# Designing a minibinder against a UPF0102 protein

The site on this target, the UPF0102 protein UX10_C0037G0009 from Candidatus Magasanikbacteria, posed a mixed chemical problem. Its helices and strands interspersed hydrophobic side chains with arginines, so a partner had to bury nonpolar surface while leaving charged groups paired or wet.

Target sequence: MLGAYGENLAAEFLLRHGFQILARNFRARGAELDIIARKEDALYFVEVKTRSGVSYGAPESAIHYYKQQHMRFAAQIFLARNPSYADNEMHLSSVAVGVDSAARRVRLRFFRDLG

The starting binder, 66 residues long, had no reliable predicted pose: MEEKKKKKKTDNGKEIEYDFSFSYLLSFLYEKINESSSSSSSSSSGLSKDEYKKLLKFLKKLFEKN

Computed backbone of the complex, before any changes:
Amino acid sequence: MLGAYGENLAAEFLLRHGFQILARNFRARGAELDIIARKEDALYFVEVKTRSGVSYGAPESAIHYYKQQHMRFAAQIFLARNPSYADNEMHLSSVAVGVDSAARRVRLRFFRDLG
Amino acid sequence: MEEKKKKKKTDNGKEIEYDFSFSYLLSFLYEKINESSSSSSSSSSGLSKDEYKKLLKFLKKLFEKN
């Protein structure tokens, strides 16, 4: 529930910055991607993390190594199904959405390149 | 593929951060929901009007809890 709202906010943020949303909630065997977007000649395979709570914890760049492997696997499946994008530059990306109810603020951080 | 590297950086180059208050987001969502369109059938944005309404209702609940 909360993740779906965070994902919608992330999608709108990307649209505002000139990204074209190609797919949302893309699922492949053993992996999934929340958003697949394109801007210029580059593809962005995006994982959205939504947190609500006092202890946000992990740094923004701390998408786990194993999660990055799963994202890469899902991206390979997407490219196999859409070979016209095969020559585009690829980025594994994330959007961190922090909902702070006490402060009544939402913070979005877009990390273009994980790794 | 080398030409793509020439546009690698803008401001920060690697990350972009925005910090929004609930009131700002509420204003934004009201604008999107009430956006007047001469061609009312053009759904060019990534979110539908119903999705914006659901986001608005969700944020109002969070705002109301405090």
């Amino acid at each position: 529930m909360l993740g779906a709202y965070g994902e919608n906010l992330a999608a709108e943020f990307l649209l505002r910055h000139g990204f074209q949303i190609l797919a949302r909630n893309f699922r492949a065997r053993g992996a999934e991607l929340d958003i697949i977007a394109r801007k210029e000649d580059a593809l962005y395979f995006v994982e959205v993390k939504t947190r609500s709570g006092v202890s946000y914890g992990a740094p923004e760049s701390a998408i786990h190594y194993y999660k990055q492997q799963h994202m890469r696997f899902a991206a390979q499946i997407f490219l196999a199904r859409n070979p016209s994008y095969a020559d585009n530059e690829m980025h594994l990306s994330s959007v961190a959405v922090g909902v702070d109810s006490a402060a009544r603020r939402v913070r979005l951080r877009f990390f273009r390149d994980l790794g | 593929m080398e030409e793509k590297k020439k546009k690698k950086k803008t401001d920060n180059g690697k990350e972009i951060e925005y910090d929004f208050s609930f009131s700002y987001l509420l204003s934004f969502l009201y604008e999107k929901i009430n956006e007047s369109s001469s061609s009312s059938s053009s759904s060019s944005s990534g979110l539908s009007k119903d999705e914006y309404k659901k986001l608005l209702k969700f944020l109002k609940k969070l705002f109301e809890k405090n």

All structures and binding outcomes here were computed, not measured. Mutations always refer to the binder, and each candidate was built on the running best.

## Candidate 1: E15A/F28E

E15A shortened an acidic strand residue, and F28E put a charge in the first helix. Neither original residue had dependable contacts. As a result of the pair, predicted affinity held about steady. The binder still lacked a credible pose, and the start remained the running best.

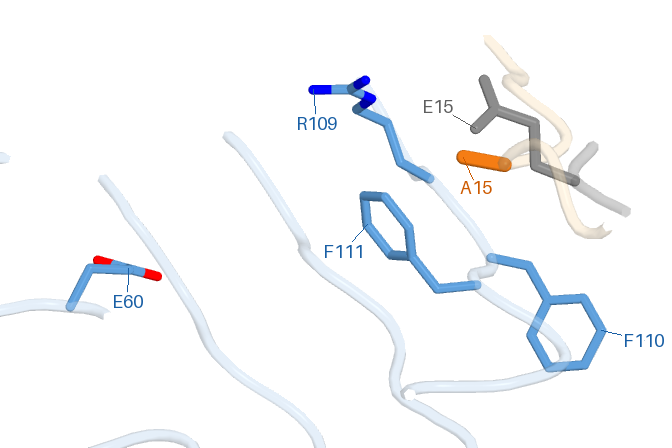
E15A near target R109, F110 and F111, with the old side chain gray, the new one orange and target residues blue. In every panel, a dashed line is a polar contact in that particular model; the text follows the consensus of the predictions, so the two can differ.

## Candidate 2: D19I/L25G

D19I made a strand position hydrophobic, while L25G removed a side chain from the first helix, again with no established contacts to lose. The pair was predicted to be roughly binding-neutral and was dropped. No settled pose emerged to interpret.

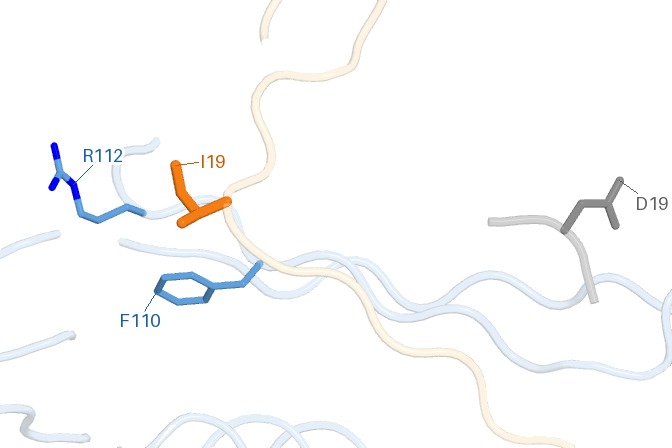
D19I near target F110 and R112, with the old binder laid onto the new pose.

## Candidate 3: M1E/E15A

M1E made the first residue acidic, and E15A returned; neither old residue had a known partner. The prediction left the running best about matched as a binder. A15 now lay against target F111, while E1 found no lasting contact. This foothold apparently added too little, and the start was retained.

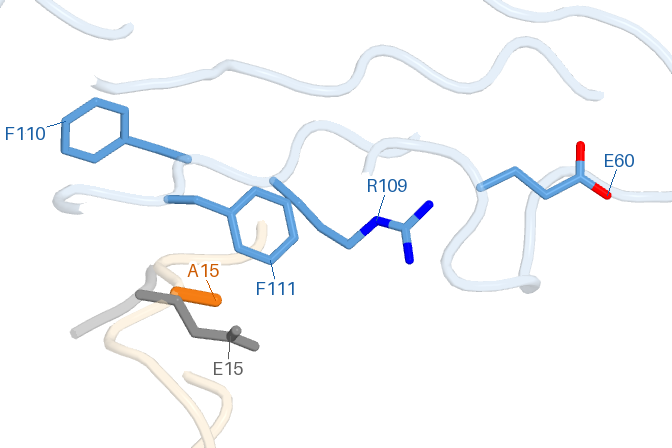
E15A with target E60, R109, F110 and F111.

## Candidate 4: K14L/L59F

K14L replaced a loop lysine with leucine, and L59F enlarged a side chain in the second helix. Neither position had defined contacts. With both present, the binder's modelled hold on the target tightened, making this the running best.

L14 rested against target R109 and F111, and F59 against target L9, V99 and V106. Leucine can cover an aromatic ring and an arginine's aliphatic stem, while phenylalanine suits an aliphatic cluster. These separate patches plausibly fixed the pose, though their contributions could not be separated.

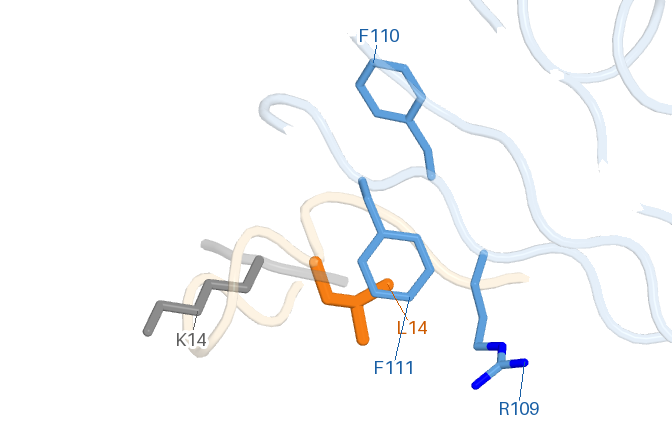
K14L near target R109, F110 and F111, with the old binder laid onto the new pose.

## Candidate 5: F28E/L47V

F28 had lain across target E12 and R16, and loop residue L47 against target N8 and A11. F28E/L47V made for an essentially unchanged binder in the prediction and was not kept.

E28 formed a salt bridge with target R16, and V47 touched target A11 and E12. Binder K32 also paired with target E12, and the binder's G46 backbone hydrogen-bonded to target R24. The new polar contacts may only have offset the lost aromatic packing.

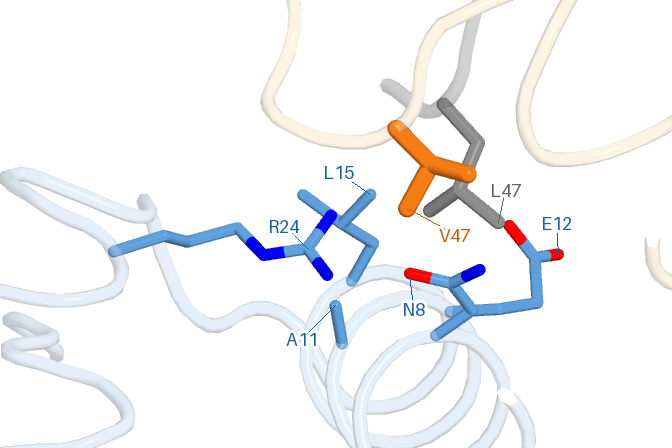
L47V with target N8, A11, E12, L15 and R24.

## Candidate 6: L14A/L25R/L47A

L14A and L47A trimmed the leucines touching target R109/F111 and N8/A11, respectively, while L25R put a charge where leucine met target L9. Relative to the running best, the trio greatly weakened the predicted association and was discarded.

No dependable pose survived. Lost nonpolar surface and an arginine facing a hydrophobic residue were both plausible causes.

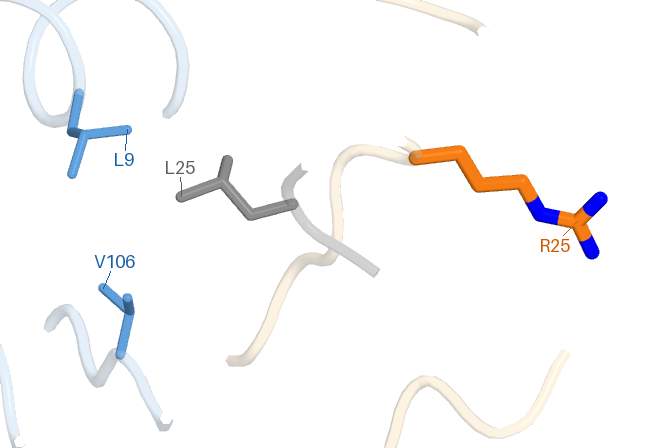
L25R near target L9 and V106, with the variant laid onto the earlier design's pose.

## Candidate 7: L14F/S44F/F59L

L14F enlarged the residue on target R109 and F111, S44F altered a loop serine without a regular partner, and F59L shrank the residue on target L9, V99 and V106. As a result, predicted affinity decreased, and the set was dropped.

The pose again became uncertain. Underfilling the aliphatic cluster was a reasonable suspect, but F59L was not tested alone.

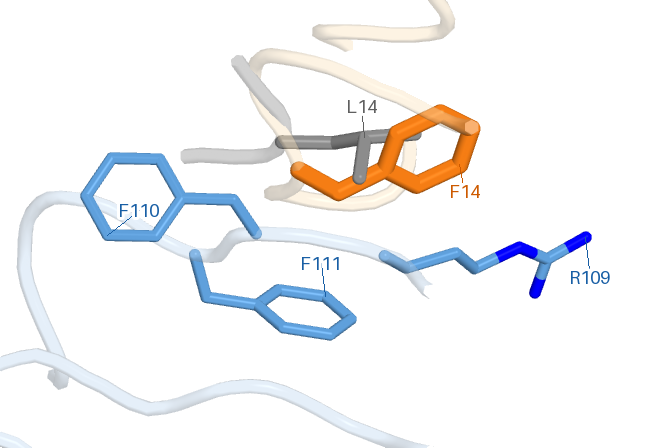
L14F with target R109, F110 and F111.

## Candidate 8: E31S/S44Y/L47V/F63N

E31 and S44 had no persistent contacts, L47 touched target N8 and A11, and F63 lay against target R104 while hydrogen-bonding to it through the backbone. E31S/S44Y/L47V/F63N was a predicted gain for binding and became the running best.

N63 kept the backbone bond and added a side-chain bond to target R104, a natural pairing of amide and arginine. S31 stayed free, Y44 grazed target I21, and V47 met target A11 and E12. The bond from binder G46 to target R24 reappeared. Better polar pairing may have helped, although L47V and that bond had brought no net gain in candidate 5.

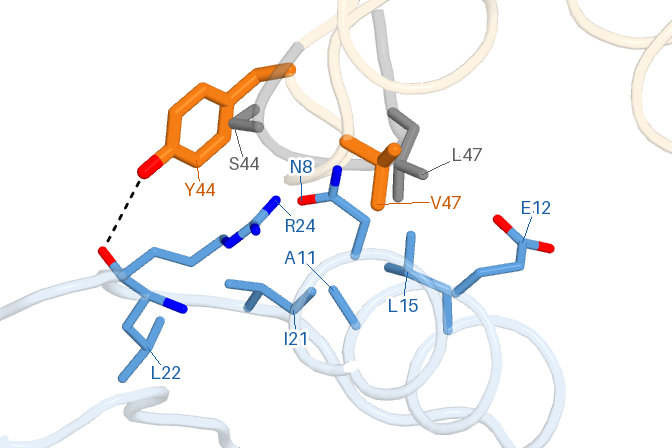
L47V and S44Y with target N8, A11, E12, L15, I21 and R24.

## Candidate 9: K6G/I16P

K6G removed a loop side chain resting on target H17. I16P replaced a strand residue that touched target F13, H17 and F110 and paired with the F110 backbone. The prediction left the running best as the better binder.

G6 lost contact, and P16 only brushed target F110. Binder E15 lost its backbone bond to that residue too, and L14 shifted onto it from target R109 and F111. Proline has no amide hydrogen to donate, so it probably disrupted the strand pairing.

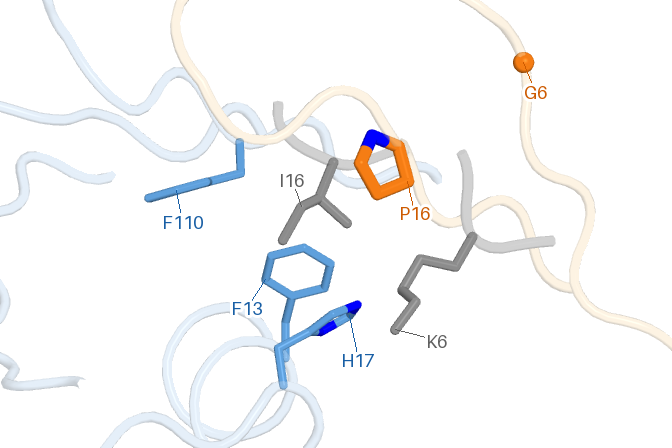
I16P and K6G with target F13, H17 and F110.

## Candidate 10: Y18Q/G46A

Strand residue Y18 had touched target F13 and H17 and paired with the target L108 backbone, while G46 bonded to target R24. With Y18Q/G46A present, the modelled hold stayed about the same, and neither was kept.

Q18 preserved those contacts and added a hydrogen bond to target H17, suggesting that the ring was dispensable. A46 merely skimmed target L15 and R24, and binder D19 lost its salt bridge to target R107, so gains and losses may have cancelled.

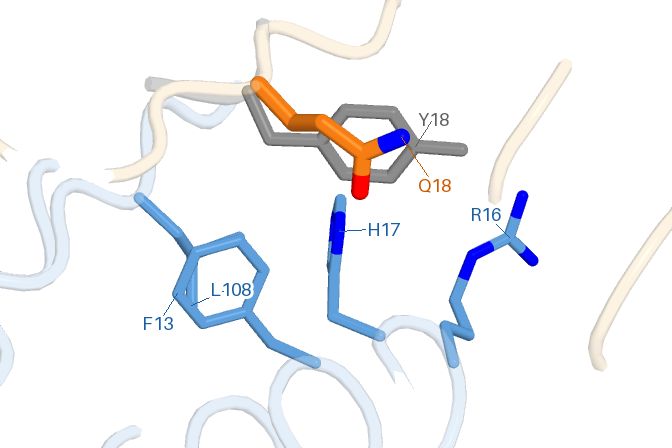
Y18Q with target F13, R16, H17 and L108.

## Candidate 11: F20M/S36L

F20 had paired with the target V106 backbone and rested against target V106 and L108; S36, in the first helix, had no regular partner. F20M/S36L made for a better predicted binder and became the running best.

M20 retained only the backbone bond, and L36 made no lasting contact, so the contacts did not explain the gain. Leucine's stronger helix preference was one possibility.

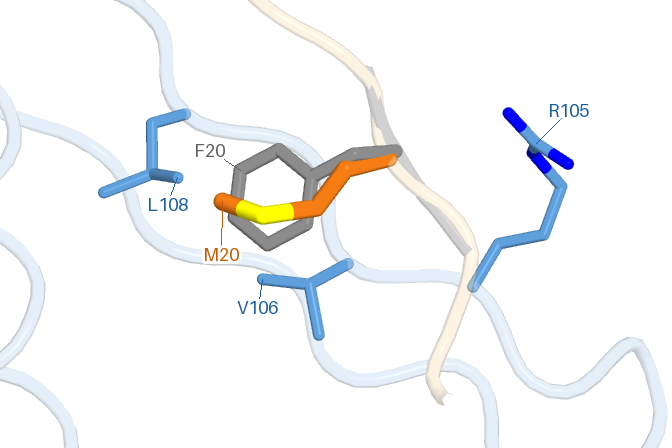
F20M with target R105, V106 and L108.

## Candidate 12: Y18K/E51A/K65Q

Y18 now touched target F13, R16 and H17, hydrogen-bonding to R16. In the second helix, E51 touched target N8 and formed a salt bridge with target R24, while K65 grazed target R104. Relative to the running best, Y18K/E51A/K65Q strengthened the predicted association and was carried forward.

K18 kept target F13 and the L108 backbone pairing but brought its charge near target R16. A51 scarcely reached target N8, and Q65 had no steady partner. Removing a positive charge near target R104 might have helped, but the contacts offered no clear explanation.

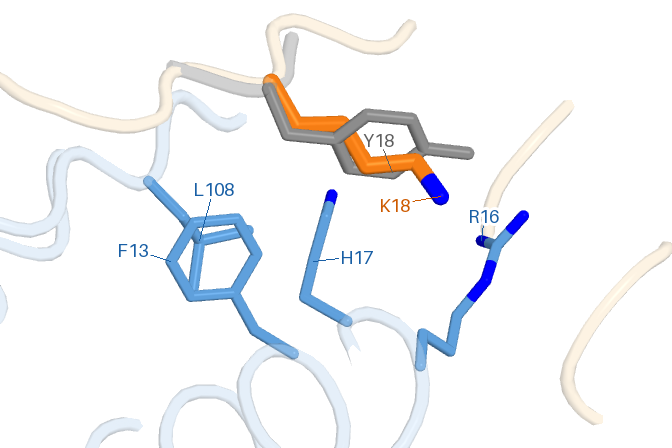
Y18K with target F13, R16, H17 and L108.

## Candidate 13: K18Y/N63W

K18Y restored tyrosine beside target F13 and R16, and N63W enlarged a residue whose backbone bonded to target R104. As a result, predicted affinity fell, and the pair was dropped.

Y18 regained packing with target R16 and H17, and W63 lay against target R104, but binder F28 lost contact with target R16. The added bulk may have disturbed neighboring packing.

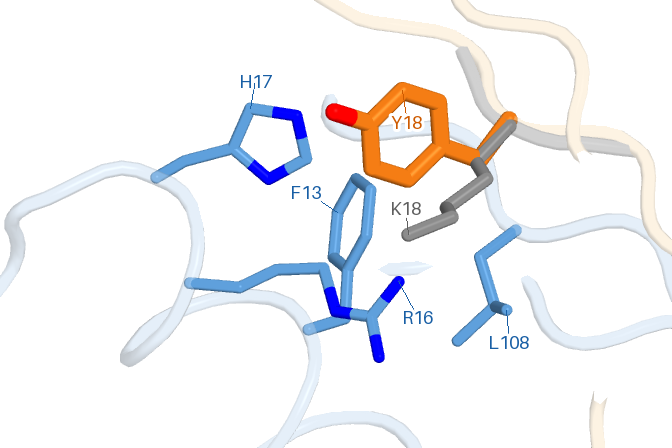
K18Y with target F13, R16, H17 and L108.

## Candidate 14: E15V/Y30E

E15 had touched target F110 and R112 and paired with the F110 backbone; Y30, in the first helix, had no steady contact. E15V/Y30E was about binding-neutral in the prediction and was not adopted.

V15 retained only packing on target F110, E30 stayed free, and binder E17 stopped packing against target R107. Valine's preference for strands perhaps compensated.

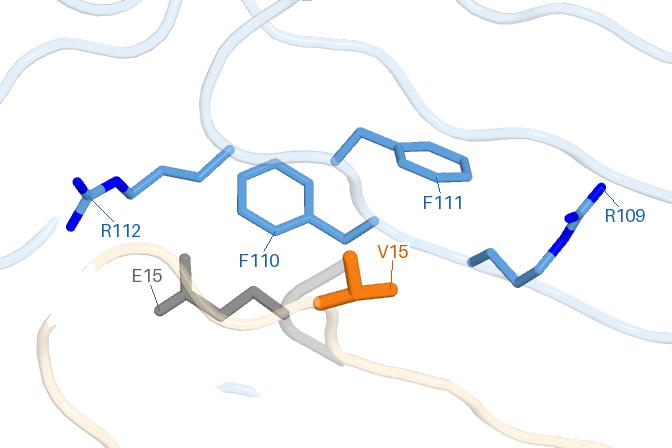
E15V with target R109, F110, F111 and R112.

## Candidate 15: E2D/K18Y/M20Y/A51E

E2 had formed a salt bridge with target R105, K18 touched target F13, M20 paired with the target V106 backbone, and A51 grazed target N8. Against E2D/K18Y/M20Y/A51E, the running best remained the better predicted binder.

The shorter D2 lost its bridge. However, Y18 hydrogen-bonded to target R16, Y20 packed against target V106 and L108, and E51 recovered the bridge to target R24. Richer contacts thus accompanied a worse prediction, with no single cause evident.

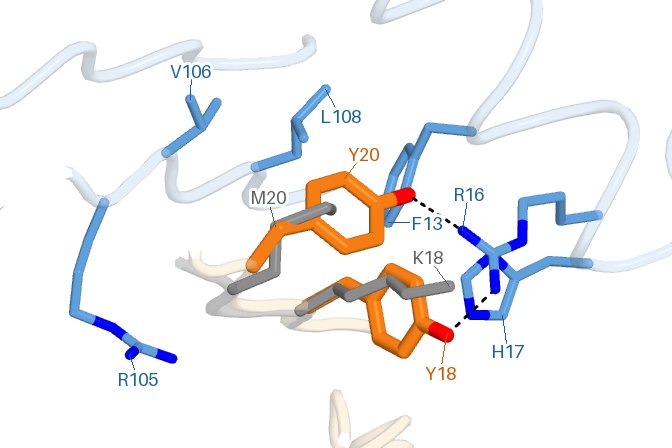
K18Y and M20Y with target F13, R16, H17, R105, V106 and L108.

## Candidate 16: E15V/F28Q

E15V revisited the residue on target F110 and R112, and F28Q replaced the ring lying across target E12 and R16. With both present, the modelled hold barely changed, and the running best stood.

V15 preserved the glutamate's contacts this time, and Q28 hydrogen-bonded to target R16. As in candidate 5, a polar contact seemed able to substitute for the ring.

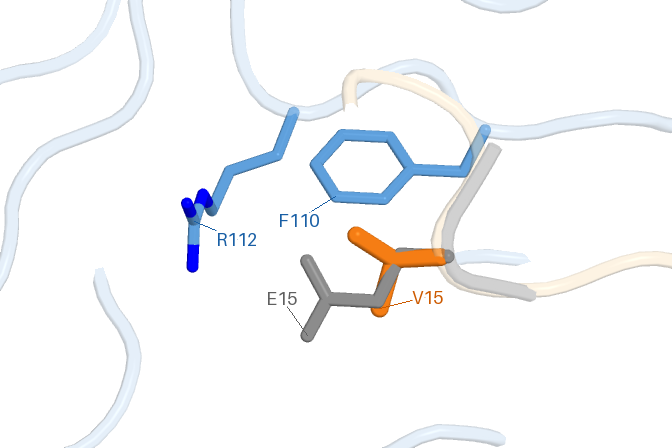
E15V with target F110 and R112.

## Candidate 17: E2L/L14Y

E2L removed the acid paired with target R105, and L14Y enlarged the residue on target R109 and F111. The pair made for a virtually unchanged predicted binder and was not kept.

Binder L2 had no lasting contact, while Y14 kept both partners. At target R112, a backbone bond from binder G13 gave way to one from E15, and binder E17 gained a bridge to target R109. Position 14 apparently accommodated a ring, making L14F a less likely cause of candidate 7's decline.

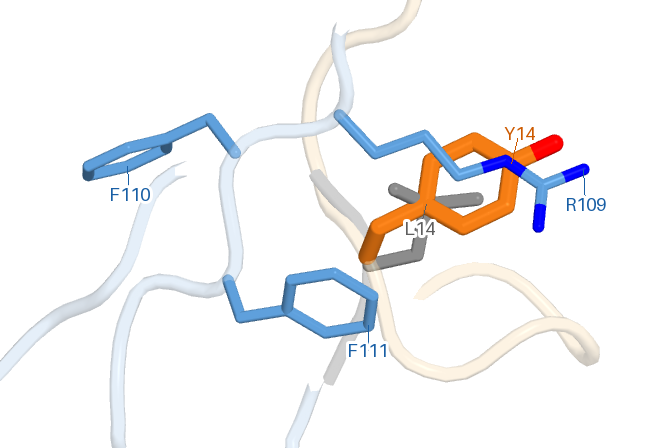
L14Y with target R109, F110 and F111.

## Candidate 18: F22K/Y52F

F22, in the first helix, had nestled among target V99, S101, R104, R105 and V106 and paired with the R104 backbone. Y52 had touched and hydrogen-bonded to target E12. Relative to the running best, F22K/Y52F sharply weakened the predicted association and was discarded.

No credible pose remained. Lysine probably suited this partly hydrophobic, arginine-flanked pocket poorly, though losing the tyrosine hydroxyl may also have mattered.

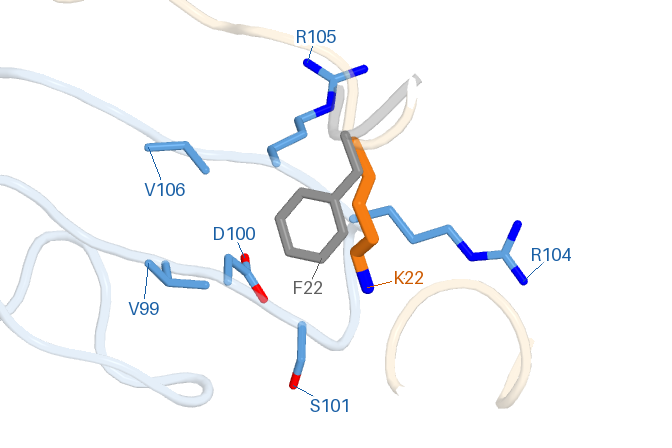
F22K with target V99, D100, S101, R104, R105 and V106.

## What the target wanted

Candidate 12 was the overall best, with a confidently modelled interface and far better predicted binding than the start.

Its sequence was: MEEKKKKKKTDNGLEIEKDMSFSYLLSFLYSKINELSSSSSSSYSGVSKDAYKKLLKFFKKLNEQN

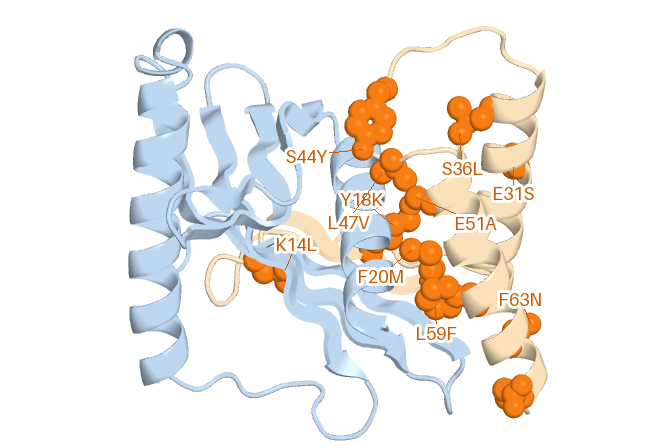
The final complex, with the target pale blue, the binder pale orange and side chains differing from the start as orange spheres.

The predictions favored a binder backbone paired along target R104, V106, L108, F110 and R112, with I16 covering target F13, H17 and F110. They favored aromatic F22 and F59 around target V99 and V106, L25 on target L9, and leucine or tyrosine at position 14 against target R109 and F111. Binder L55 and F58 covered the target's first helix, though neither was varied.

Polar groups completed the modelled interface: binder E17 and D19 paired with target R107, Y52 with target E12, and N63 with target R104. Binder positions 15 and 28 tolerated both polar and nonpolar side chains.

Although mutations were always tested in groups, the predictions argued against proline in the pairing strand, positive charges at positions 22 and 25, and shrinking the hydrophobic anchors. They also disfavored combinations restoring aromatic bulk at positions 18, 20 or 63, even when it added contacts.